Seventeen Trials on a Minibinder for a Helical, Leucine-Rich and Basic Surface

The target surface covered by this binder is built almost entirely from helices, with one loop tyrosine at its edge. Leucines, with a few other aliphatic residues, form greasy patches, while lysines and arginines surround them with positive charge. Such a surface can offer a binder two kinds of partner: hydrophobic side chains for the leucines and acidic ones for the basic rim. The target is serine acetyltransferase from a member of the Bacillota, an enzyme of cysteine biosynthesis; the sequence shown may be one domain of it.

Target sequence: MRRIKRIFHVVFTPSINSVKLCDLAILLSERGYKFLSLLVKNRLISKYGIHLGANTKIGKNFSLPHPQGIIIGRNAVVGDNCTIYHNVTLGTKHSVMREKIEYPTIGNNVTIYTGAVLIGGITVGDNTIIGANSLVMTNLDSNSVYVGNPLRKIESNHGGYH

The binder is a 75-residue helical minibinder.

Starting design: MDLEDFFEYFDILFSQMSEENREEVKEKVREAFESGDPNEEEVMGKLKYLLEGEGLLEEFEDHLDIFAAMYRNLR

In the starting design, helix 1 and helix 4 of the binder do most of the work. On helix 1, binder Asp5 and Glu8 form salt bridges with target Arg31, while Tyr9, Ile12 and Leu13 lie among target leucines. On helix 4, binder Asp62 and Asp65 pair with target Lys47 and Arg43, and Phe60, Ile66 and Met70 supply hydrophobic contacts. In the loop after helix 1, binder Gln16 reaches target His9 and Thr13.

No laboratory measurement stands behind what follows: the structures are computed, and each effect is called from a structure prediction model's own scoring of the interface. Each trial is compared with the baseline, the best design so far, and its mutations are carried forward only if the prediction improves.

Trial 1 combines two mutations in the binder, Met1 to Gln in the leading loop and Ile12 to Pro within helix 1. The predicted effect is strongly negative, and the baseline stays as it is. Before the change, Met1 rests against target Tyr33 and Ile12 against Lys20 and Leu24. Afterward the model no longer settles on a placement for the binder. Proline is a poor fit inside a helix, which probably contributes, but the two mutations are not separated here.

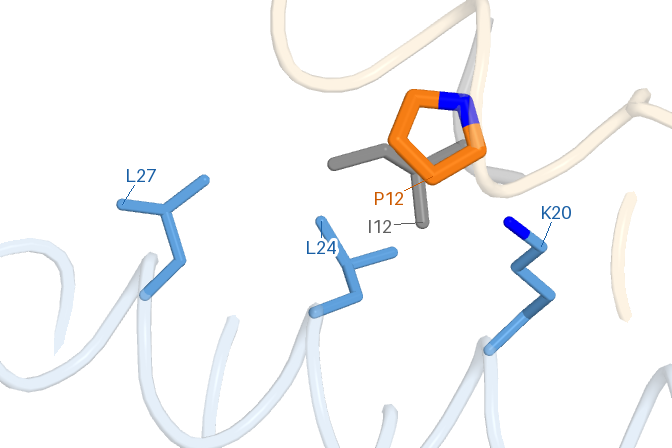
Ile12 to Pro, with the old side chain in gray, the new one in orange and target residues Lys20, Leu24 and Leu27 in blue, the variant laid onto the baseline's pose. Here and below, any dashes link polar atoms that lie close in one sampled model; the discussion ignores those that don't recur across predictions.

Trial 2 returns to the same helix 1 position with a single mutation, Ile12 to Lys. Predicted affinity is much lower, so the baseline keeps its isoleucine. The lysine still reaches target Leu24 and gains Leu27, but contact with target Lys20 is gone. Contact alone is therefore not enough. A likely reason is charge: the new side chain brings a positive group to a surface that is already basic and, at this spot, greasy.

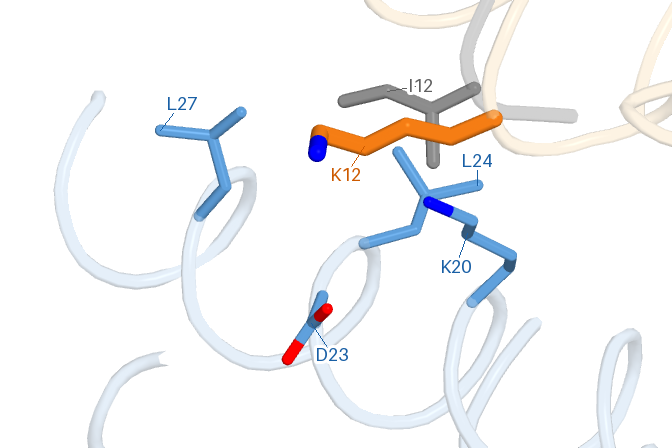
Ile12 to Lys, shown with target residues Lys20, Asp23, Leu24 and Leu27.

Trial 3 pairs Gln16 to Glu, in the loop after helix 1, with Asp62 to Asn on helix 4. The pair is expected to hurt badly, and neither mutation is kept. In the baseline, Gln16 hydrogen-bonds to target His9 and Thr13, while Asp62 forms a salt bridge with target Lys47 and a backbone hydrogen bond to Arg43. With both changed, no dependable placement is predicted. Asparagine lacks the charge needed for the salt bridge, which may matter, but the trial cannot say which mutation does the harm.

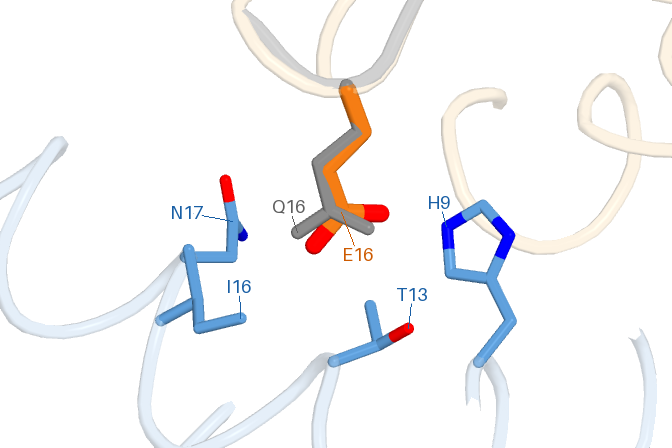
Gln16 to Glu, shown with target residues His9, Thr13, Ile16 and Asn17, the variant laid onto the baseline's pose.

Trial 4 changes Asp2 to Thr in the leading loop and His63 to Phe on helix 4. The predicted effect is positive, and both mutations enter the baseline. Asp2 has no steady target contact, and Thr2 only grazes target Tyr33. At position 63 the change is larger: histidine's hydrogen bond to target Asn17 gives way to phenylalanine lying against Asn17, Lys20 and Leu21. The added hydrophobic surface probably suits Leu21, though the gain belongs to the pair as tested. It comes even as binder Ile12 loses its contacts with Lys20 and Leu24.

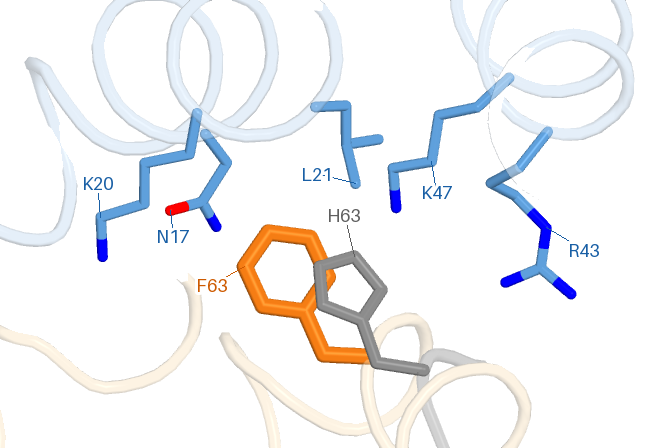
His63 to Phe, shown with target residues Asn17, Lys20, Leu21, Arg43 and Lys47.

Trial 5 tests Thr2 to Ser in the leading loop together with Ala69 to Tyr on helix 4. Predicted affinity falls sharply, and the baseline is unchanged. Position 2 still only brushes Tyr33. Tyr69, by contrast, makes fuller contact with target Phe35, Leu36 and Leu39 than the small alanine did. Elsewhere, binder Asp5 loses its contact with Tyr33, and Leu13 and Ser15 lose hydrogen bonds to Lys20. The bulk of tyrosine may disturb the fit, but the pairing leaves this unproven.

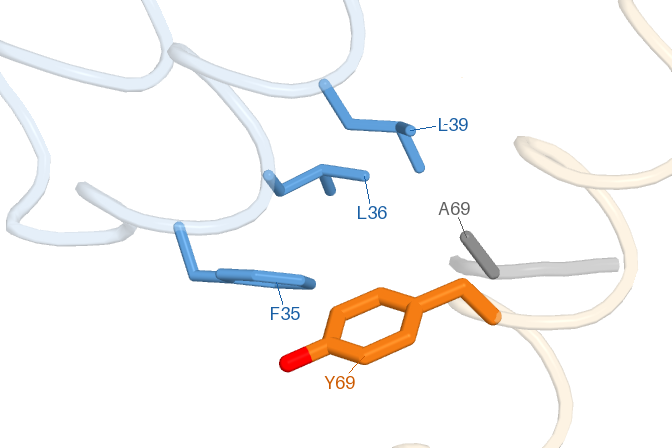
Ala69 to Tyr, shown with target residues Phe35, Leu36 and Leu39.

Trial 6 joins Phe7 to Tyr on helix 1 with Glu61 to Ile on helix 4. Together they are expected to hurt severely, and both are dropped. Neither original residue has a steady contact with the target, yet the predicted placement is lost. The contacts do not explain this result. It does show that positions away from the interface cannot be assumed to be free.

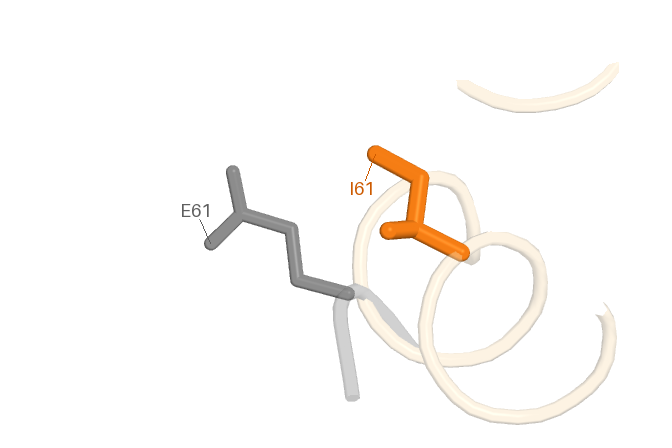
Glu61 to Ile, laid onto the baseline's pose, with no target residue close enough to be drawn.

Trial 7 makes one mutation, Tyr9 to Ala, in the middle of helix 1. Predicted affinity is higher, and Ala9 joins the baseline. This looks surprising on contacts: the tyrosine lies against target Leu24, Leu27, Leu28 and Tyr33 and hydrogen-bonds to Arg31, whereas the alanine just reaches Leu24 and Leu27. Neighboring binder residues gain, however. Thr2 forms a backbone hydrogen bond to Tyr33, Glu8 meets Leu27, and Ile12 regains Lys20. Perhaps the smaller side chain lets them settle closer.

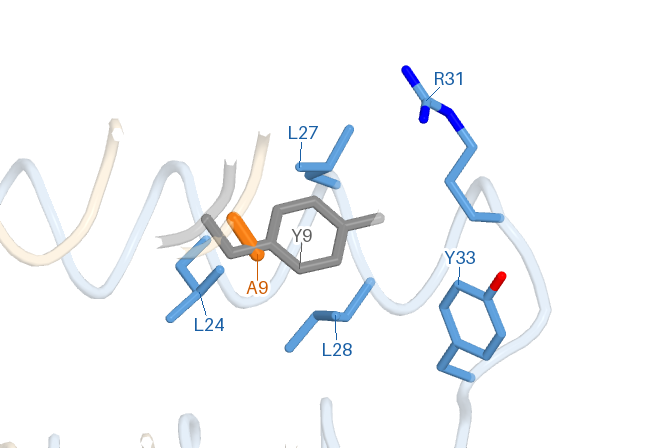
Tyr9 to Ala, shown with target residues Leu24, Leu27, Leu28, Arg31 and Tyr33.

Trial 8 replaces the helix 4 phenylalanine at position 63, with the mutation Phe63 to Leu. The prediction is essentially level, so the baseline retains phenylalanine. Leucine keeps the contact with target Leu21 but gives up the one with Asn17. Both side chains are hydrophobic, and that shared character seems to be enough here; the aromatic ring is not clearly required.

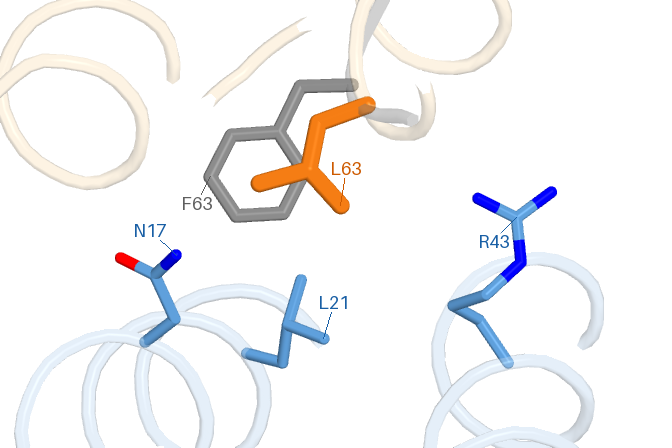
Phe63 to Leu, shown with target residues Asn17, Leu21 and Arg43.

Trial 9 brings two helix 4 mutations, Glu59 to Ala and Asp62 to Val. The predicted effect is strongly negative, and neither is carried forward. Glu59 has only light contact with target His9, Thr13 and Asn17, and Ala59 keeps just a trace of it. Val62 lies against Leu21 and Arg43 but loses the salt bridge with Lys47 and the backbone hydrogen bond to Arg43. The whole pose shifts, and Phe63 loses its target contacts. An uncharged valine cannot replace aspartate's pairing with lysine, a plausible part of the loss, though Glu59 changes too.

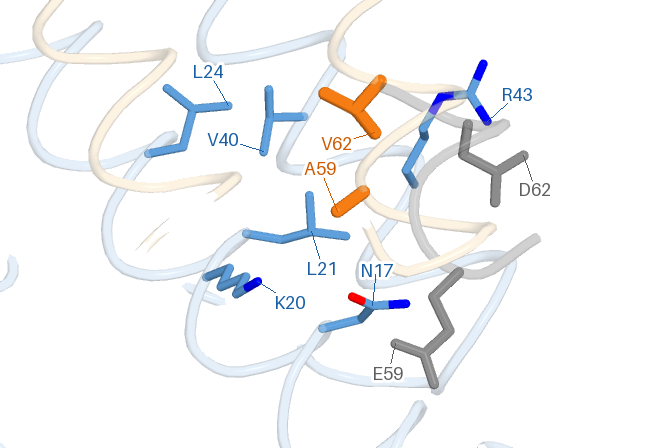
Asp62 to Val and Glu59 to Ala, shown with target residues Asn17, Lys20, Leu21, Leu24, Val40 and Arg43, the old binder laid onto the new pose.

Trial 10 swaps an acid for a hydrophobic residue on helix 1, Glu8 to Leu. Predicted affinity hardly moves, and the baseline keeps glutamate. The salt bridge with target Arg31 disappears, and leucine makes only slight contact with Leu27 and Arg31. Since binder Asp5 still forms its own salt bridge with Arg31, the charge at position 8 may be partly redundant.

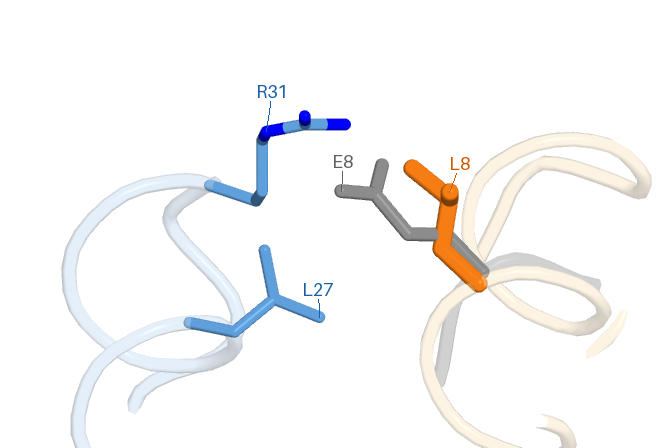
Glu8 to Leu, shown with target residues Leu27 and Arg31.

Trial 11 turns to that neighboring acid on helix 1, with Asp5 to Tyr. This mutation is expected to hurt a great deal, and aspartate stays. Tyr5 still lies against target Arg31 and Tyr33, but the salt bridge with Arg31 and the hydrogen bond to Tyr33 are both gone. The likely reason is the lost negative charge, which an aromatic ring does not restore.

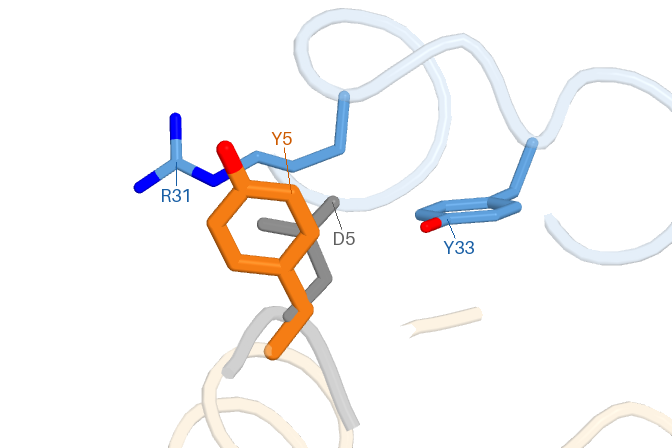
Asp5 to Tyr, shown with target residues Arg31 and Tyr33.

Trial 12 tests a larger hydrophobic residue on helix 1, Ile12 to Phe. The outcome is a large predicted loss, and isoleucine remains in the baseline. Phenylalanine keeps contact with target Lys20 but not Leu24, even as binder Phe63 gains Lys20 and Glu59 gains a backbone hydrogen bond to Asn17. Hydrophobic character is preserved, so the larger size is the more likely problem.

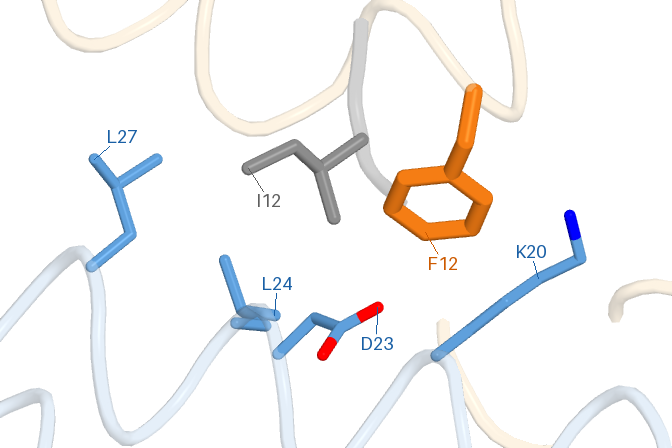
Ile12 to Phe, shown with target residues Lys20, Asp23, Leu24 and Leu27.

Trial 13 makes Gln16 to Glu, in the loop after helix 1, on its own. The mutation is expected to help, and Glu16 enters the baseline. Gln16 now hydrogen-bonds to target Lys20; Glu16 forms a salt bridge with that lysine and also meets His9. A negative charge facing a lysine is a natural reason for the gain. The same mutation appears in the failed pair of Trial 3, which puts suspicion on Asp62 to Asn there, although the baseline has changed since.

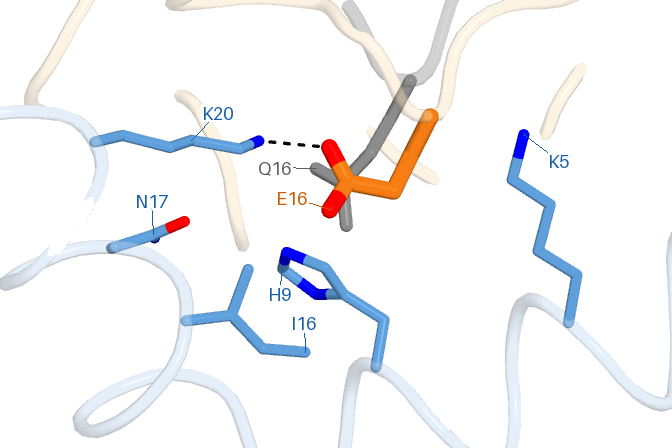
Gln16 to Glu, shown with target residues Lys5, His9, Ile16, Asn17 and Lys20.

Trial 14 places an acid near the end of helix 4, Asn73 to Glu. There is no meaningful predicted change, and asparagine is retained. Either side chain lies against target Leu36, and the added charge finds no new partner.

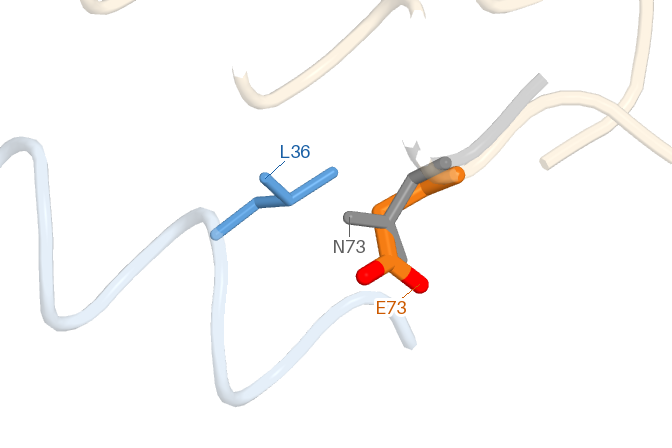
Asn73 to Glu, shown with target residue Leu36.

Trial 15 alters the loop after helix 1 with Ser15 to Pro. The prediction stays about where it was, so serine remains. Proline makes fuller contact with target Lys20, Ile12 regains Leu24, and Glu16 adds a hydrogen bond to His9. Why these extra contacts bring no benefit is not clear from the structure.

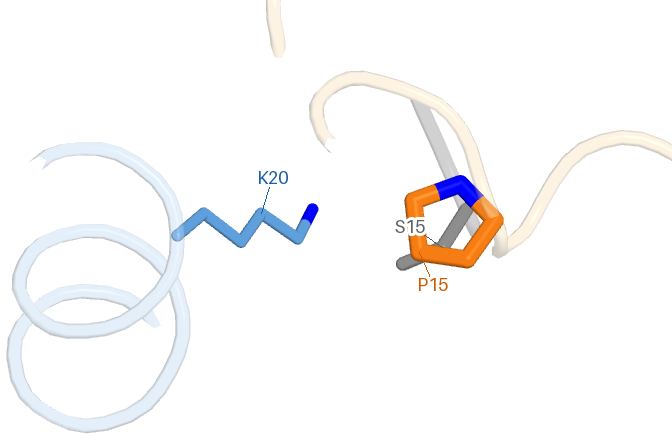
Ser15 to Pro, shown with target residue Lys20.

Trial 16 makes two neighboring loop mutations, Glu16 to Ala and Met17 to Gln. Predicted affinity is lower, and the baseline holds. Ala16 loses the salt bridge with target Lys20 and the contact with His9, while position 17 has no steady target contact before or after. The lost charge is the likelier cause, though the mutations are tested only together.

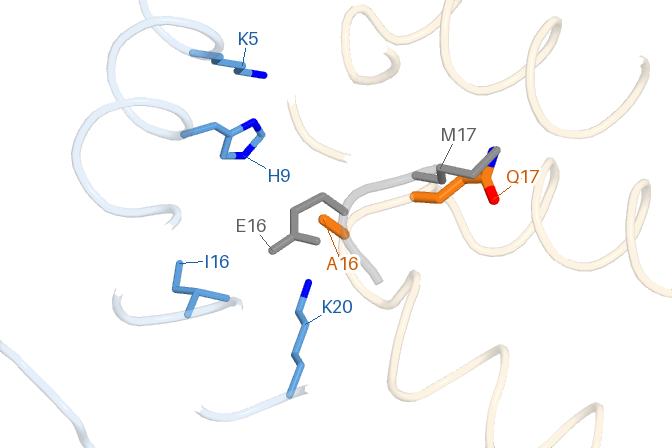
Glu16 to Ala and Met17 to Gln, shown with target residues Lys5, His9, Ile16 and Lys20.

Trial 17 exchanges one basic residue for another on helix 3, Lys48 to Arg. The predicted effect is neutral, and lysine is kept. Neither side chain has a steady contact with the target, and the charge is the same, so little change is unsurprising.

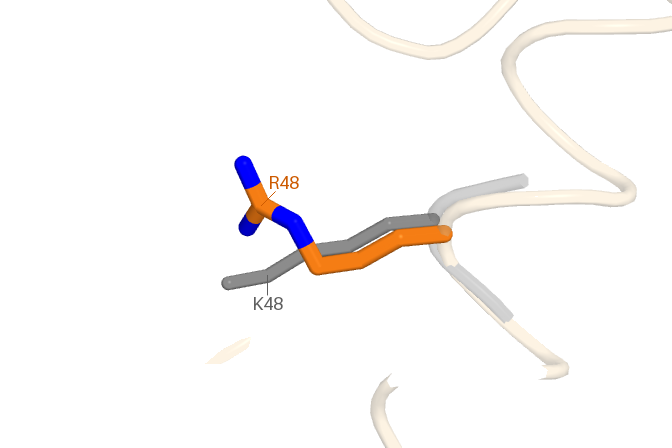
Lys48 to Arg, with no target residue close enough to be drawn.

The best design is therefore the baseline set in Trial 13. It carries Asp2 to Thr, Tyr9 to Ala, Gln16 to Glu and His63 to Phe, and its prediction is far better than that of the starting design.

Final design: MTLEDFFEAFDILFSEMSEENREEVKEKVREAFESGDPNEEEVMGKLKYLLEGEGLLEEFEDFLDIFAAMYRNLR

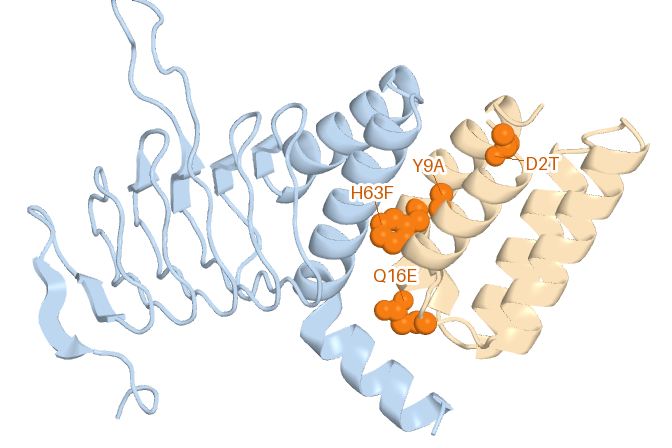
The whole final complex, with the target in pale blue, the binder in pale orange and the side chains that differ from the start as orange spheres.

What, then, do the predictions favor against this target? First, acids placed opposite its basic residues. Binder Asp5 is the clearest case, since losing its charge opposite Arg31 costs a great deal, while Glu8, facing the same arginine, can be replaced with little effect. Glu16 suits Lys20: it improves on glutamine when tested alone, and alanine does worse, though in a pair. Asp62, which pairs with Lys47, is best left in place, since both trials that change it fail badly, but each includes a second mutation.

Second, they favor hydrophobic side chains of the right size along the leucines. Position 12 wants isoleucine; lysine and phenylalanine both fail there, as does proline in a pair. Position 63 accepts phenylalanine or leucine. Position 9 does better with a small alanine than with a large tyrosine, a reminder that more contact is not always better. Alanine also stays at position 69, where tyrosine fails alongside another mutation.

Positions 15, 48 and 73 tolerate the single changes tried. What to avoid is removing a key acid, adding positive charge among the leucines, forcing bulk into helix 1, or assuming that residues without target contacts, such as Phe7 and Glu61, can be changed freely.